The starting design was a nanobody, modelled with its three binding loops against a helical face of the flagellar protein FliT from Litoreibacter ponti.

The target sequence: MGSLLRVLKEIRWRLDRMDWERISEHCTDAQAIVATLQSSSSVEISEEGSKALAGMATQMAWLSKLSDKALHEDGPIDQVKVKNMLNRNTLKATALQVELKEKALNA

The starting nanobody: EVKLVESGGGLVQPGGSLRLSCAASGSTIDDFIIGWYRQTPGKQRDLVADIGLLGRTYYGDSVKGRFTISRDNTKNTVYLQMNSLKPEDTAVYYCYGYDEDGNEYWGQGTQVTVSS

In silico complex, binder last:
């Protein structure tokens, strides 16, 4: 869970610098982390948390494709839309981290 | 207060080597994006190298294969080994850090001059 928040934070930092190659690489990292969380023995992820993870995976795949488009200069990129998406995913990941920490403490 | 202090700059002949150090104080750099930018007069600062939050290293195209960034968390220090130096590497080199809270930190800069 901490690694997912680090990846989202780094993507946000790279976006401010329009570093599309690094963004694409880190979108792949994010997808791998989400896949691990979805299949991990931490089976106590809530239905809401599971829905958030699936949404994040979809949005990271979308951002990966968008980053590849930006590298080929196919047109302008809506950075505001991407930043808003990253902020929303960061909030969902933070909420999930809090849930998992509290379940671990109460276990 | 977080502070970054560069050292190791100087005058060197083409083909020579230098090692820059950036000592951090006021916070550990374990969870920083941290690295080096350089600036020549009249131009914007250019990325030289950085270490991301997952520990991967990244290099600007003009320095790939010649420069190596490394970090020693026990000494709270980041290094830039610069080999095969060229006159075009002449610049002020700045240490740069970005912490967990989104704060940016810059060092004072160290001059590197490569002169034939």
């Amino acid at each position: 869970m901490g690694s997912l928040l680090r990846v989202l934070k780094e993507i946000r930092w790279r976006l401010d610098r329009m570093d599309w190659e690094r963004i694409s690489e880190h979108c792949t990292d994010a997808q791998a982390i989400v896949a691990t969380l979805q299949s991990s023995s931490s089976v106590e992820i809530s239905e809401e948390g599971s829905k958030a993870l699936a949404g994040m995976a979809t949005q990271m795949a979308w951002l990966s494709k968008l980053s590849d488009k930006a590298l080929h200069e196919d047109g302008p990129i809506d950075q505001v839309k991407v930043k808003n998406m990253l902020n929303r995913n960061t909030l969902k990941a933070t909420a999930l981290q809090v849930e998992l920490k509290e379940k671990a403490l109460n276990a | 207060e977080v502070k970054l202090v560069e050292s190791g700059g100087g005058l060197v002949q083409p083909g020579g080597s230098l090692r820059l150090s950036c000592a951090a104080s006021g916070s550990t750099i374990d969870d920083f994006i941290i690295g080096w930018y350089r600036q020549t007069p009249g131009k914007q600062r250019d990325l030289v190298a950085d270490i991301g939050l997952l520990g991967r290293t990244y290099y600007g195209d003009s320095v790939k294969g010649r420069f190596t960034i490394s970090r020693d968390n026990t000494k709270n220090t980041v290094y830039l080994q610069m080999n095969s130096l060229k006159p075009e590497d002449t610049a002020v080199y700045y240490c740069y850090g970005y912490d967990e809270d989104g704060n940016e930190y810059w060092g004072q800069g160290t001059q590197v001059t490569v002169s034939s």

I number residues sequentially along each chain, without an antibody scheme. All structures and outcomes here were computed, and none was measured.

From CDR1, the binder's Asp31 formed a salt bridge with the target's Arg6, and Ile33 lay against Glu10 and Trp13. From CDR2, Asp50 paired with the target's Arg14 and Arg56 with Glu25 and Asp29, while Leu53, Leu54 and Tyr58 added packing. From CDR3, Tyr96 and Tyr98 leaned on the target's Trp13, and Glu104 paired with Arg17. Each variant was built from the best design so far, which I call the parent.

The first variant had alanine in place of Gly52, in CDR2. A note on that change: predicted binding went down. The glycine had only grazed the target's Glu10 and Arg14, and with alanine the complex had no reliable pose. Perhaps there was no room for a methyl group, or the loop needed glycine's backbone freedom.

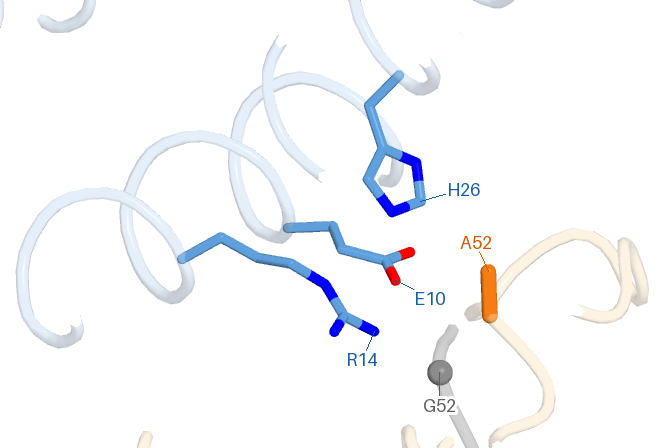
Alanine in place of Gly52 near Glu10, Arg14 and His26, with the old side chain gray, the new one orange and target residues blue. In every panel, a dashed line is a polar contact in that particular model; the description keeps to bonds found in a majority of the models.

Next came tyrosine in place of Gly52 and arginine in place of Leu53. If I had to sum up the prediction in a word, it would be worse. Leu53 had rested on the target's Arg6, Lys9 and Glu10, and the variant could not be placed with confidence. Arginine may have been repelled by Arg6 and Lys9, though replacing the glycine could have been enough.

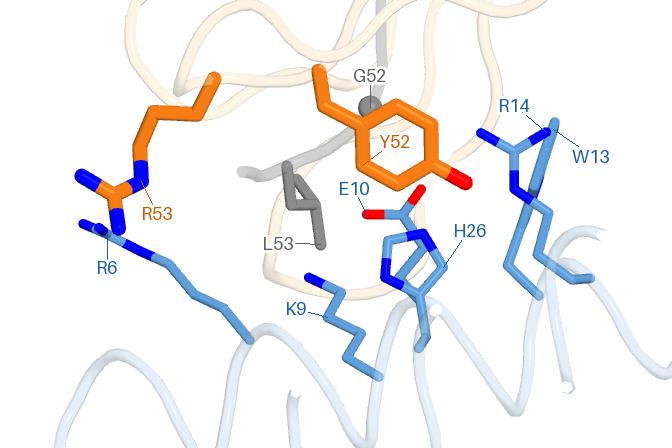
Tyr52 and Arg53, laid onto the parent's pose, near the target's Arg6, Lys9, Glu10 and Arg14.

Another variant put glutamate in place of Tyr58 and tryptophan in place of Gly102, in CDR3. I'd call the pair a loser for predicted binding. Tyr58 had packed against the target's Arg14 and Arg22 and hydrogen-bonded to His26, while Gly102 had no lasting contact. No dependable pose emerged, so I could only guess whether an acid near the target's Asp19 and Glu25 or the bulky tryptophan was responsible.

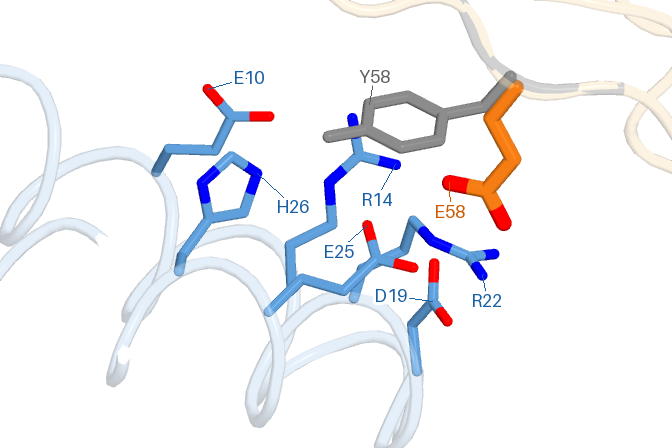
Glu58, laid onto the parent's pose, near the target's Arg14, Asp19, Arg22 and His26.

Then came lysine in place of Tyr58 and leucine in place of Glu100. The bottom line was improved binding in the model. Lys58 gave up the target's Arg14 and His26 but stayed against Arg22 and formed a salt bridge with Asp19, a loop residue. Leu100 kept the backbone hydrogen bond to the target's Lys9 and added packing on Arg6, whose long stem can support a nonpolar side chain. Elsewhere, the binder's Asp30 gained a backbone bond to Arg6, and Leu53 slipped off Lys9. Either change could have helped, and both went into the new parent.

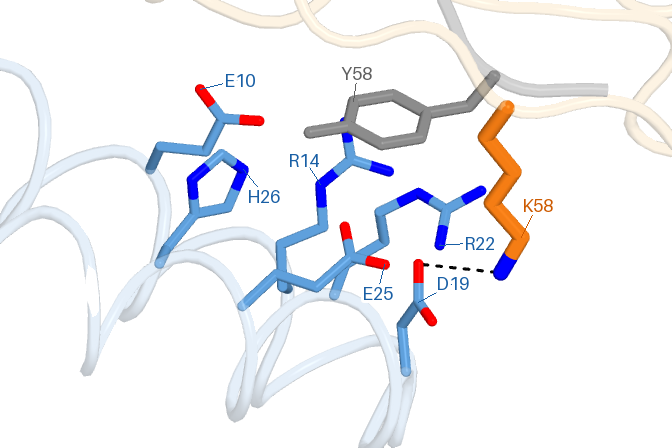
Lysine in place of Tyr58, with the target's Asp19, Arg22 and His26.

The following variant had phenylalanine in place of Lys58 and glutamate in place of Leu100. A note on these two: expected binding went down sharply. The pose became uncertain. Phenylalanine could offer neither lysine's salt bridge to the target's Asp19 nor the original tyrosine's hydrogen bond to His26, and glutamate removed the leucine that had lain on Arg6.

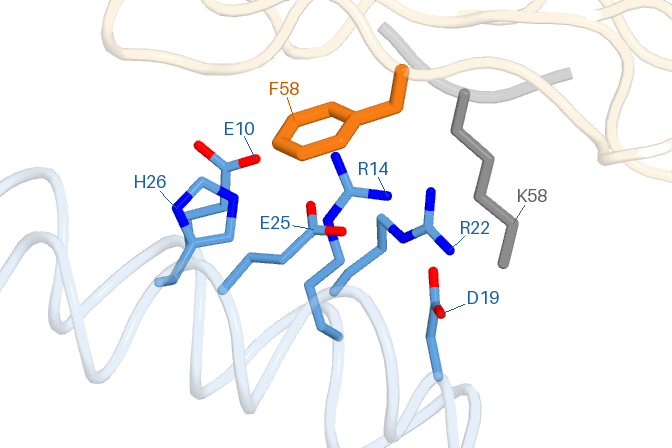
Phenylalanine in place of Lys58, with the target's Arg14, Asp19 and Arg22.

One variant combined phenylalanine in place of Asp50, tyrosine in place of Leu53, aspartate in place of Lys58 and glutamate in place of Tyr98. In a word, the prediction was worse, and by a lot. No trustworthy pose remained. The changes removed the binder's salt-bridge partners for Arg14 and Asp19 and took an aromatic ring off the target's Trp13, so I couldn't blame any single one.

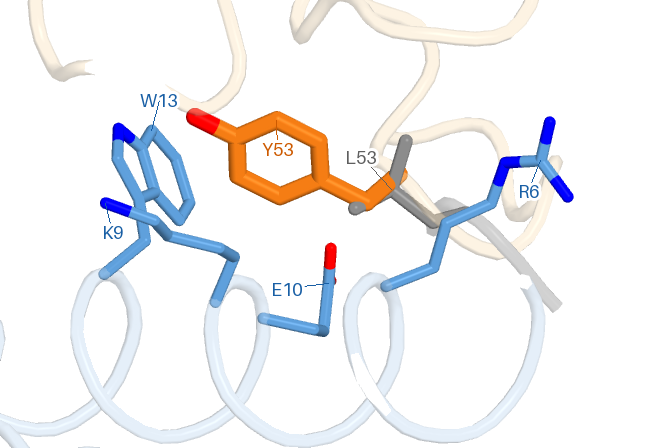
Tyrosine in place of Leu53, with the target's Arg6, Lys9, Glu10 and Trp13.

The next had aspartate in place of Gly52, arginine in place of both Leu53 and Tyr96, and isoleucine in place of Tyr98. I'd call this set a heavy loser for modelled binding. Both tyrosines had packed against the target's Trp13, and Tyr96 had also hydrogen-bonded to it. The model found no convincing arrangement, plausibly because the glycine and both rings were gone and new positive charges faced an arginine-rich surface.

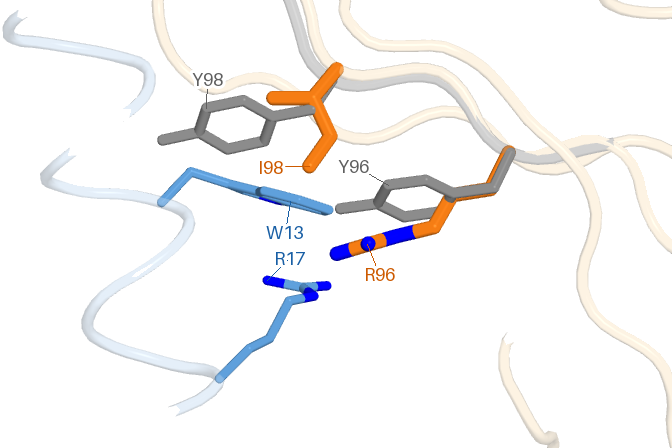
Arg96 and Ile98, laid onto the parent's pose, beside the target's Trp13 and Arg17.

Then tyrosine went in place of Leu53, alone. The bottom line was improved predicted binding. The leucine had been packing on the target's Arg6 and Glu10, and the tyrosine covered those and reached Lys9 too. It kept the backbone bond to Glu10, though not the one to Arg6. A broad ring probably suited this bed of long side chains. Tyr53 joined the parent, having earlier appeared in a losing combination: a helpful change can be hidden by its companions.

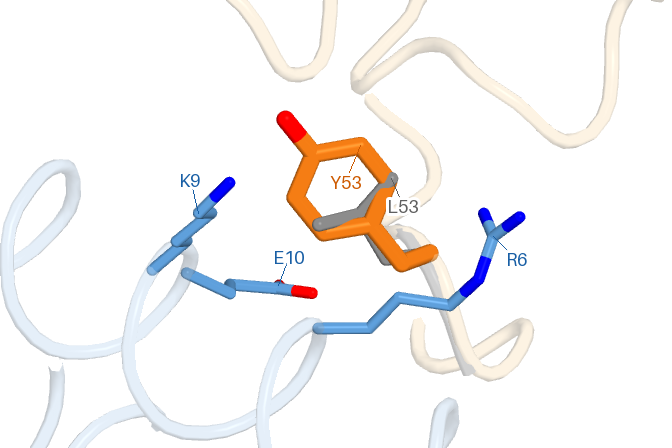
Tyrosine in place of Leu53, against the target's Arg6, Lys9 and Glu10.

In CDR3, a variant put arginine in place of Tyr98 and valine in place of Leu100. A note on this pair: computed binding fell steeply. Arg98 still lay on the target's Trp13 but brought its positive charge close to Arg17. The shorter Val100 only brushed Arg6 and Lys9, without leucine's backbone bond. The binder's Tyr53 also lost Lys9, and Tyr96 its hydrogen bond to Trp13. Repulsion and looser packing may both have contributed.

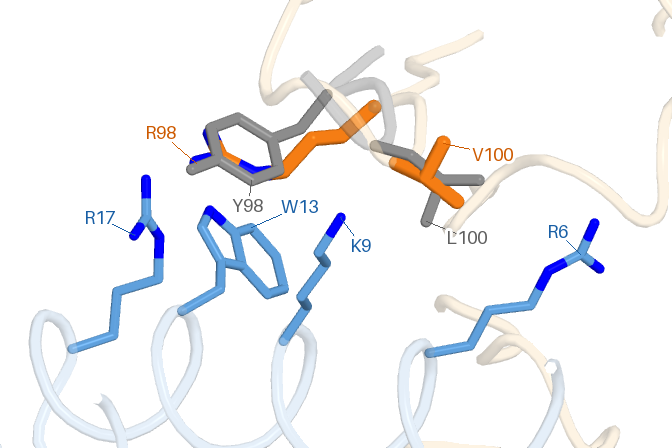
Arg98 and Val100, with the target's Arg6, Lys9, Trp13 and Arg17.

After that came glutamine in place of Arg56 and lysine in place of Tyr98. If I had to sum up the prediction, it would be much worse. Arg56 had lain along the target's Glu25 and His26 and formed a salt bridge with Asp29, which neutral glutamine cannot do. Lys98 might have met repulsion from Arg17, but the pose was too uncertain to tell.

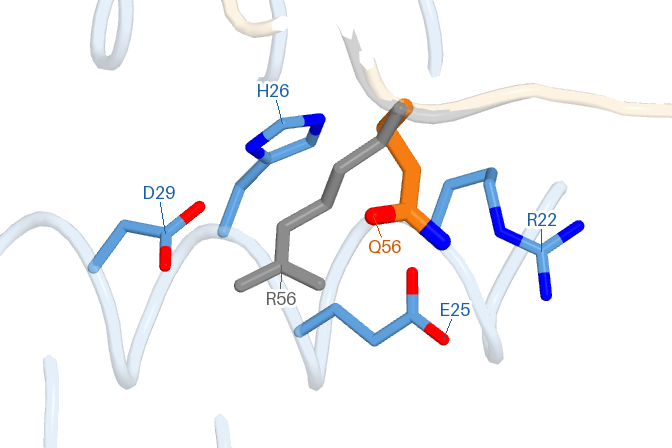
Gln56, laid onto the parent's pose, near the target's Glu25, His26 and Asp29.

Another combination had glutamate in place of Asp30, asparagine in place of Lys58, methionine in place of Tyr98 and glutamine in place of Leu100. I'd call it a big loser for predicted binding. It did not settle into a credible pose. It had given up the charge that paired with the target's Asp19, a ring on Trp13 and the leucine on Arg6, and any of these could have mattered.

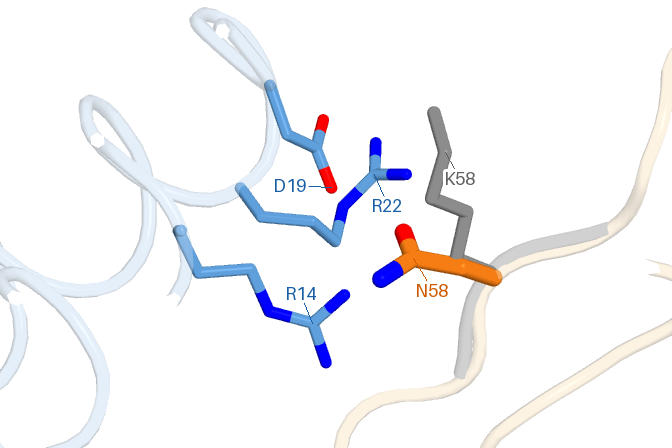
Asn58, laid onto the parent's pose, near the target's Arg14, Asp19 and Arg22.

The next variant put glutamate in place of Asp31 and threonine in place of Leu54. The bottom line was poorer binding in the model. Glu31 preserved the salt bridge to the target's Arg6. Leu54 had packed against Val7 and Asp29, however, and the small, polar threonine only skimmed that area. The binder's Tyr53 lost Lys9, while Asp50 gained contact with Trp13 and Arg56 a salt bridge to Glu25. I suspected the thinner packing at position 54.

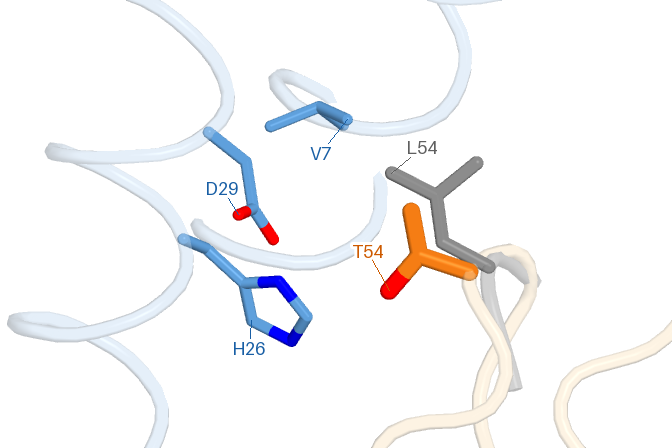
Threonine in place of Leu54, near the target's Val7, His26 and Asp29.

Glutamate in place of Asp31 then returned, with asparagine in place of Tyr96. A note on this pairing: predicted binding stayed about level. Glu31 again held the target's Arg6. Asn96 lost the tyrosine's packing and hydrogen bond with Trp13, and the binder's Tyr53 again lost Lys9, but Tyr98 picked up a hydrogen bond to Arg17, perhaps compensating. The parent stayed as it was, and my suspicion of the earlier threonine grew.

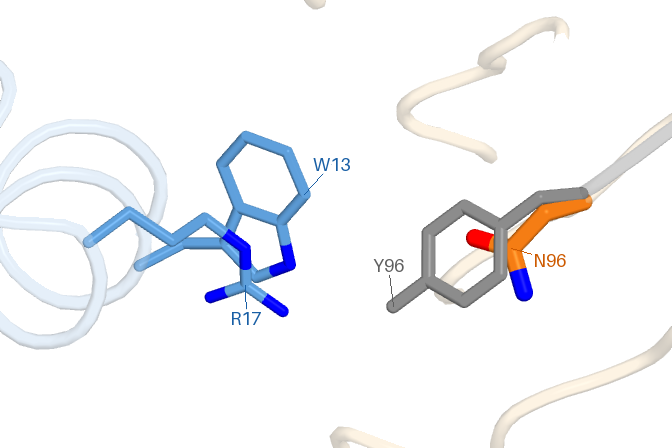
Asparagine in place of Tyr96, beside the target's Trp13 and Arg17.

Then came isoleucine in place of Asp30, phenylalanine in place of Leu54, leucine in place of Asp99 and serine in place of Gly102. In a word, the prediction was better. Phe54 left the target's Asp29, kept Val7 and spread onto Ser3, Arg6 and His26, as a larger, flat side chain can. Ser102 made a new hydrogen bond to the target's Lys9, and the binder's Tyr98 now packed against that lysine too. Ile30 retained the backbone bond to Arg6, and position 99 had no stable contact before or after. The credit belonged to the group, which was carried forward whole.

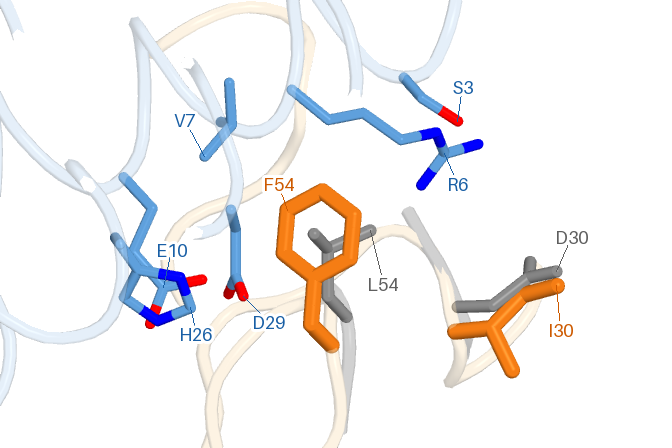
Phe54 and Ile30, with the target's Ser3, Arg6, Val7 and His26.

From that parent came leucine in place of Ile30 and asparagine in place of Tyr98. I'd call these a loser for expected binding. Leu30 kept the backbone bond to the target's Arg6, while Asn98 touched Trp13 but no longer reached Lys9. The binder's Leu100 also lost its bond to Lys9, and Lys58 its contact with Arg22. The missing ring seemed the likelier cause.

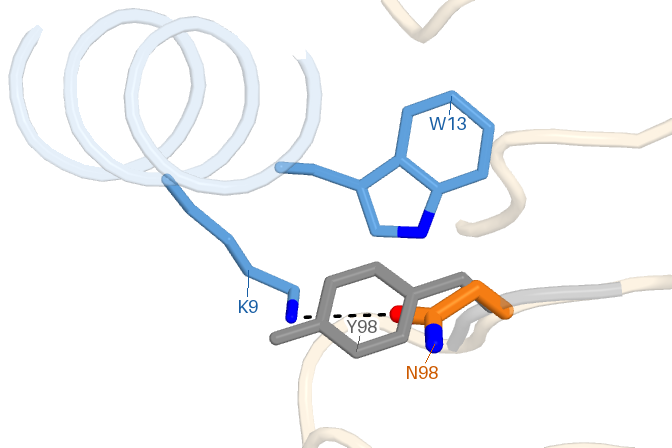
Asparagine in place of Tyr98, with the target's Lys9 and Trp13.

Proline then went in place of Phe54. The bottom line was poorer predicted binding. Where phenylalanine had covered the target's Ser3, Arg6, Val7 and His26, proline made only a glancing contact with Asp29. The binder's Tyr53 traded Lys9 and Glu10 packing for Val7, and Arg56 left His26, although Leu100 gained packing on Lys9. Proline was probably too small, and may have reshaped the loop.

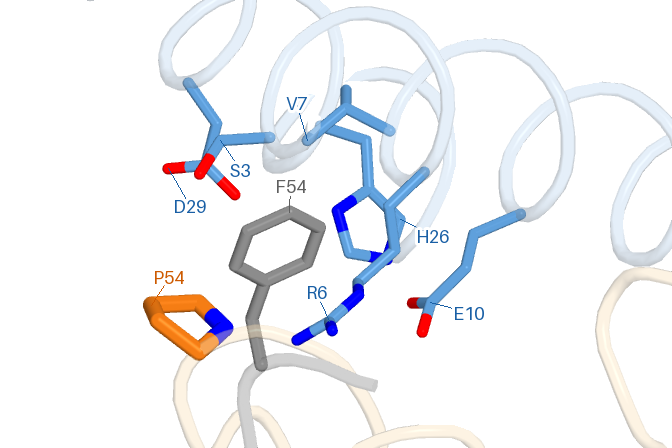
Proline in place of Phe54, with the target's Ser3, Arg6, Val7, His26 and Asp29.

The best design overall carried Ile30, Tyr53, Phe54, Lys58, Leu99, Leu100 and Ser102. It had a confidently modelled interface and was predicted to bind far better than the start.

Its sequence: EVKLVESGGGLVQPGGSLRLSCAASGSTIIDFIIGWYRQTPGKQRDLVADIGYFGRTKYGDSVKGRFTISRDNTKNTVYLQMNSLKPEDTAVYYCYGYLLDSNEYWGQGTQVTVSS

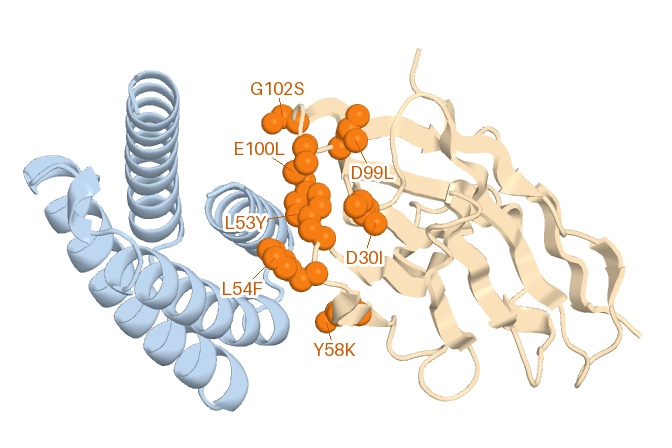
The whole final complex, target pale blue and binder pale orange, with side chains that differ from the start as orange spheres.

So what did this target want? The predictions favored broad side chains lying across its helical face: tyrosine at binder position 53 over Arg6, Lys9 and Glu10, phenylalanine at 54 by Val7 and His26, tyrosine at 98 on Lys9 and Trp13, and leucine at 100 on Arg6. Around these, they favored matched charges, with binder acids at 31, 50 and 104 facing Arg6, Arg14 and Arg17, arginine at 56 facing Asp29, and lysine at 58 facing Asp19. The binder's Ser102 added a hydrogen bond to Lys9, and its Ile33 sat on Glu10 and Trp13, though neither Ile33 nor Glu104 was ever varied. Position 31 appeared to accept either acid, and Tyr96 looked replaceable.

The predictions went against replacing Gly52, shrinking position 54, and putting positive charge at 53 or 98. Every variant without Tyr98 fared worse, although it was never changed alone. The firmest lessons came from single changes, which favored keeping glycine at 52 and placing aromatic rings at 53 and 54.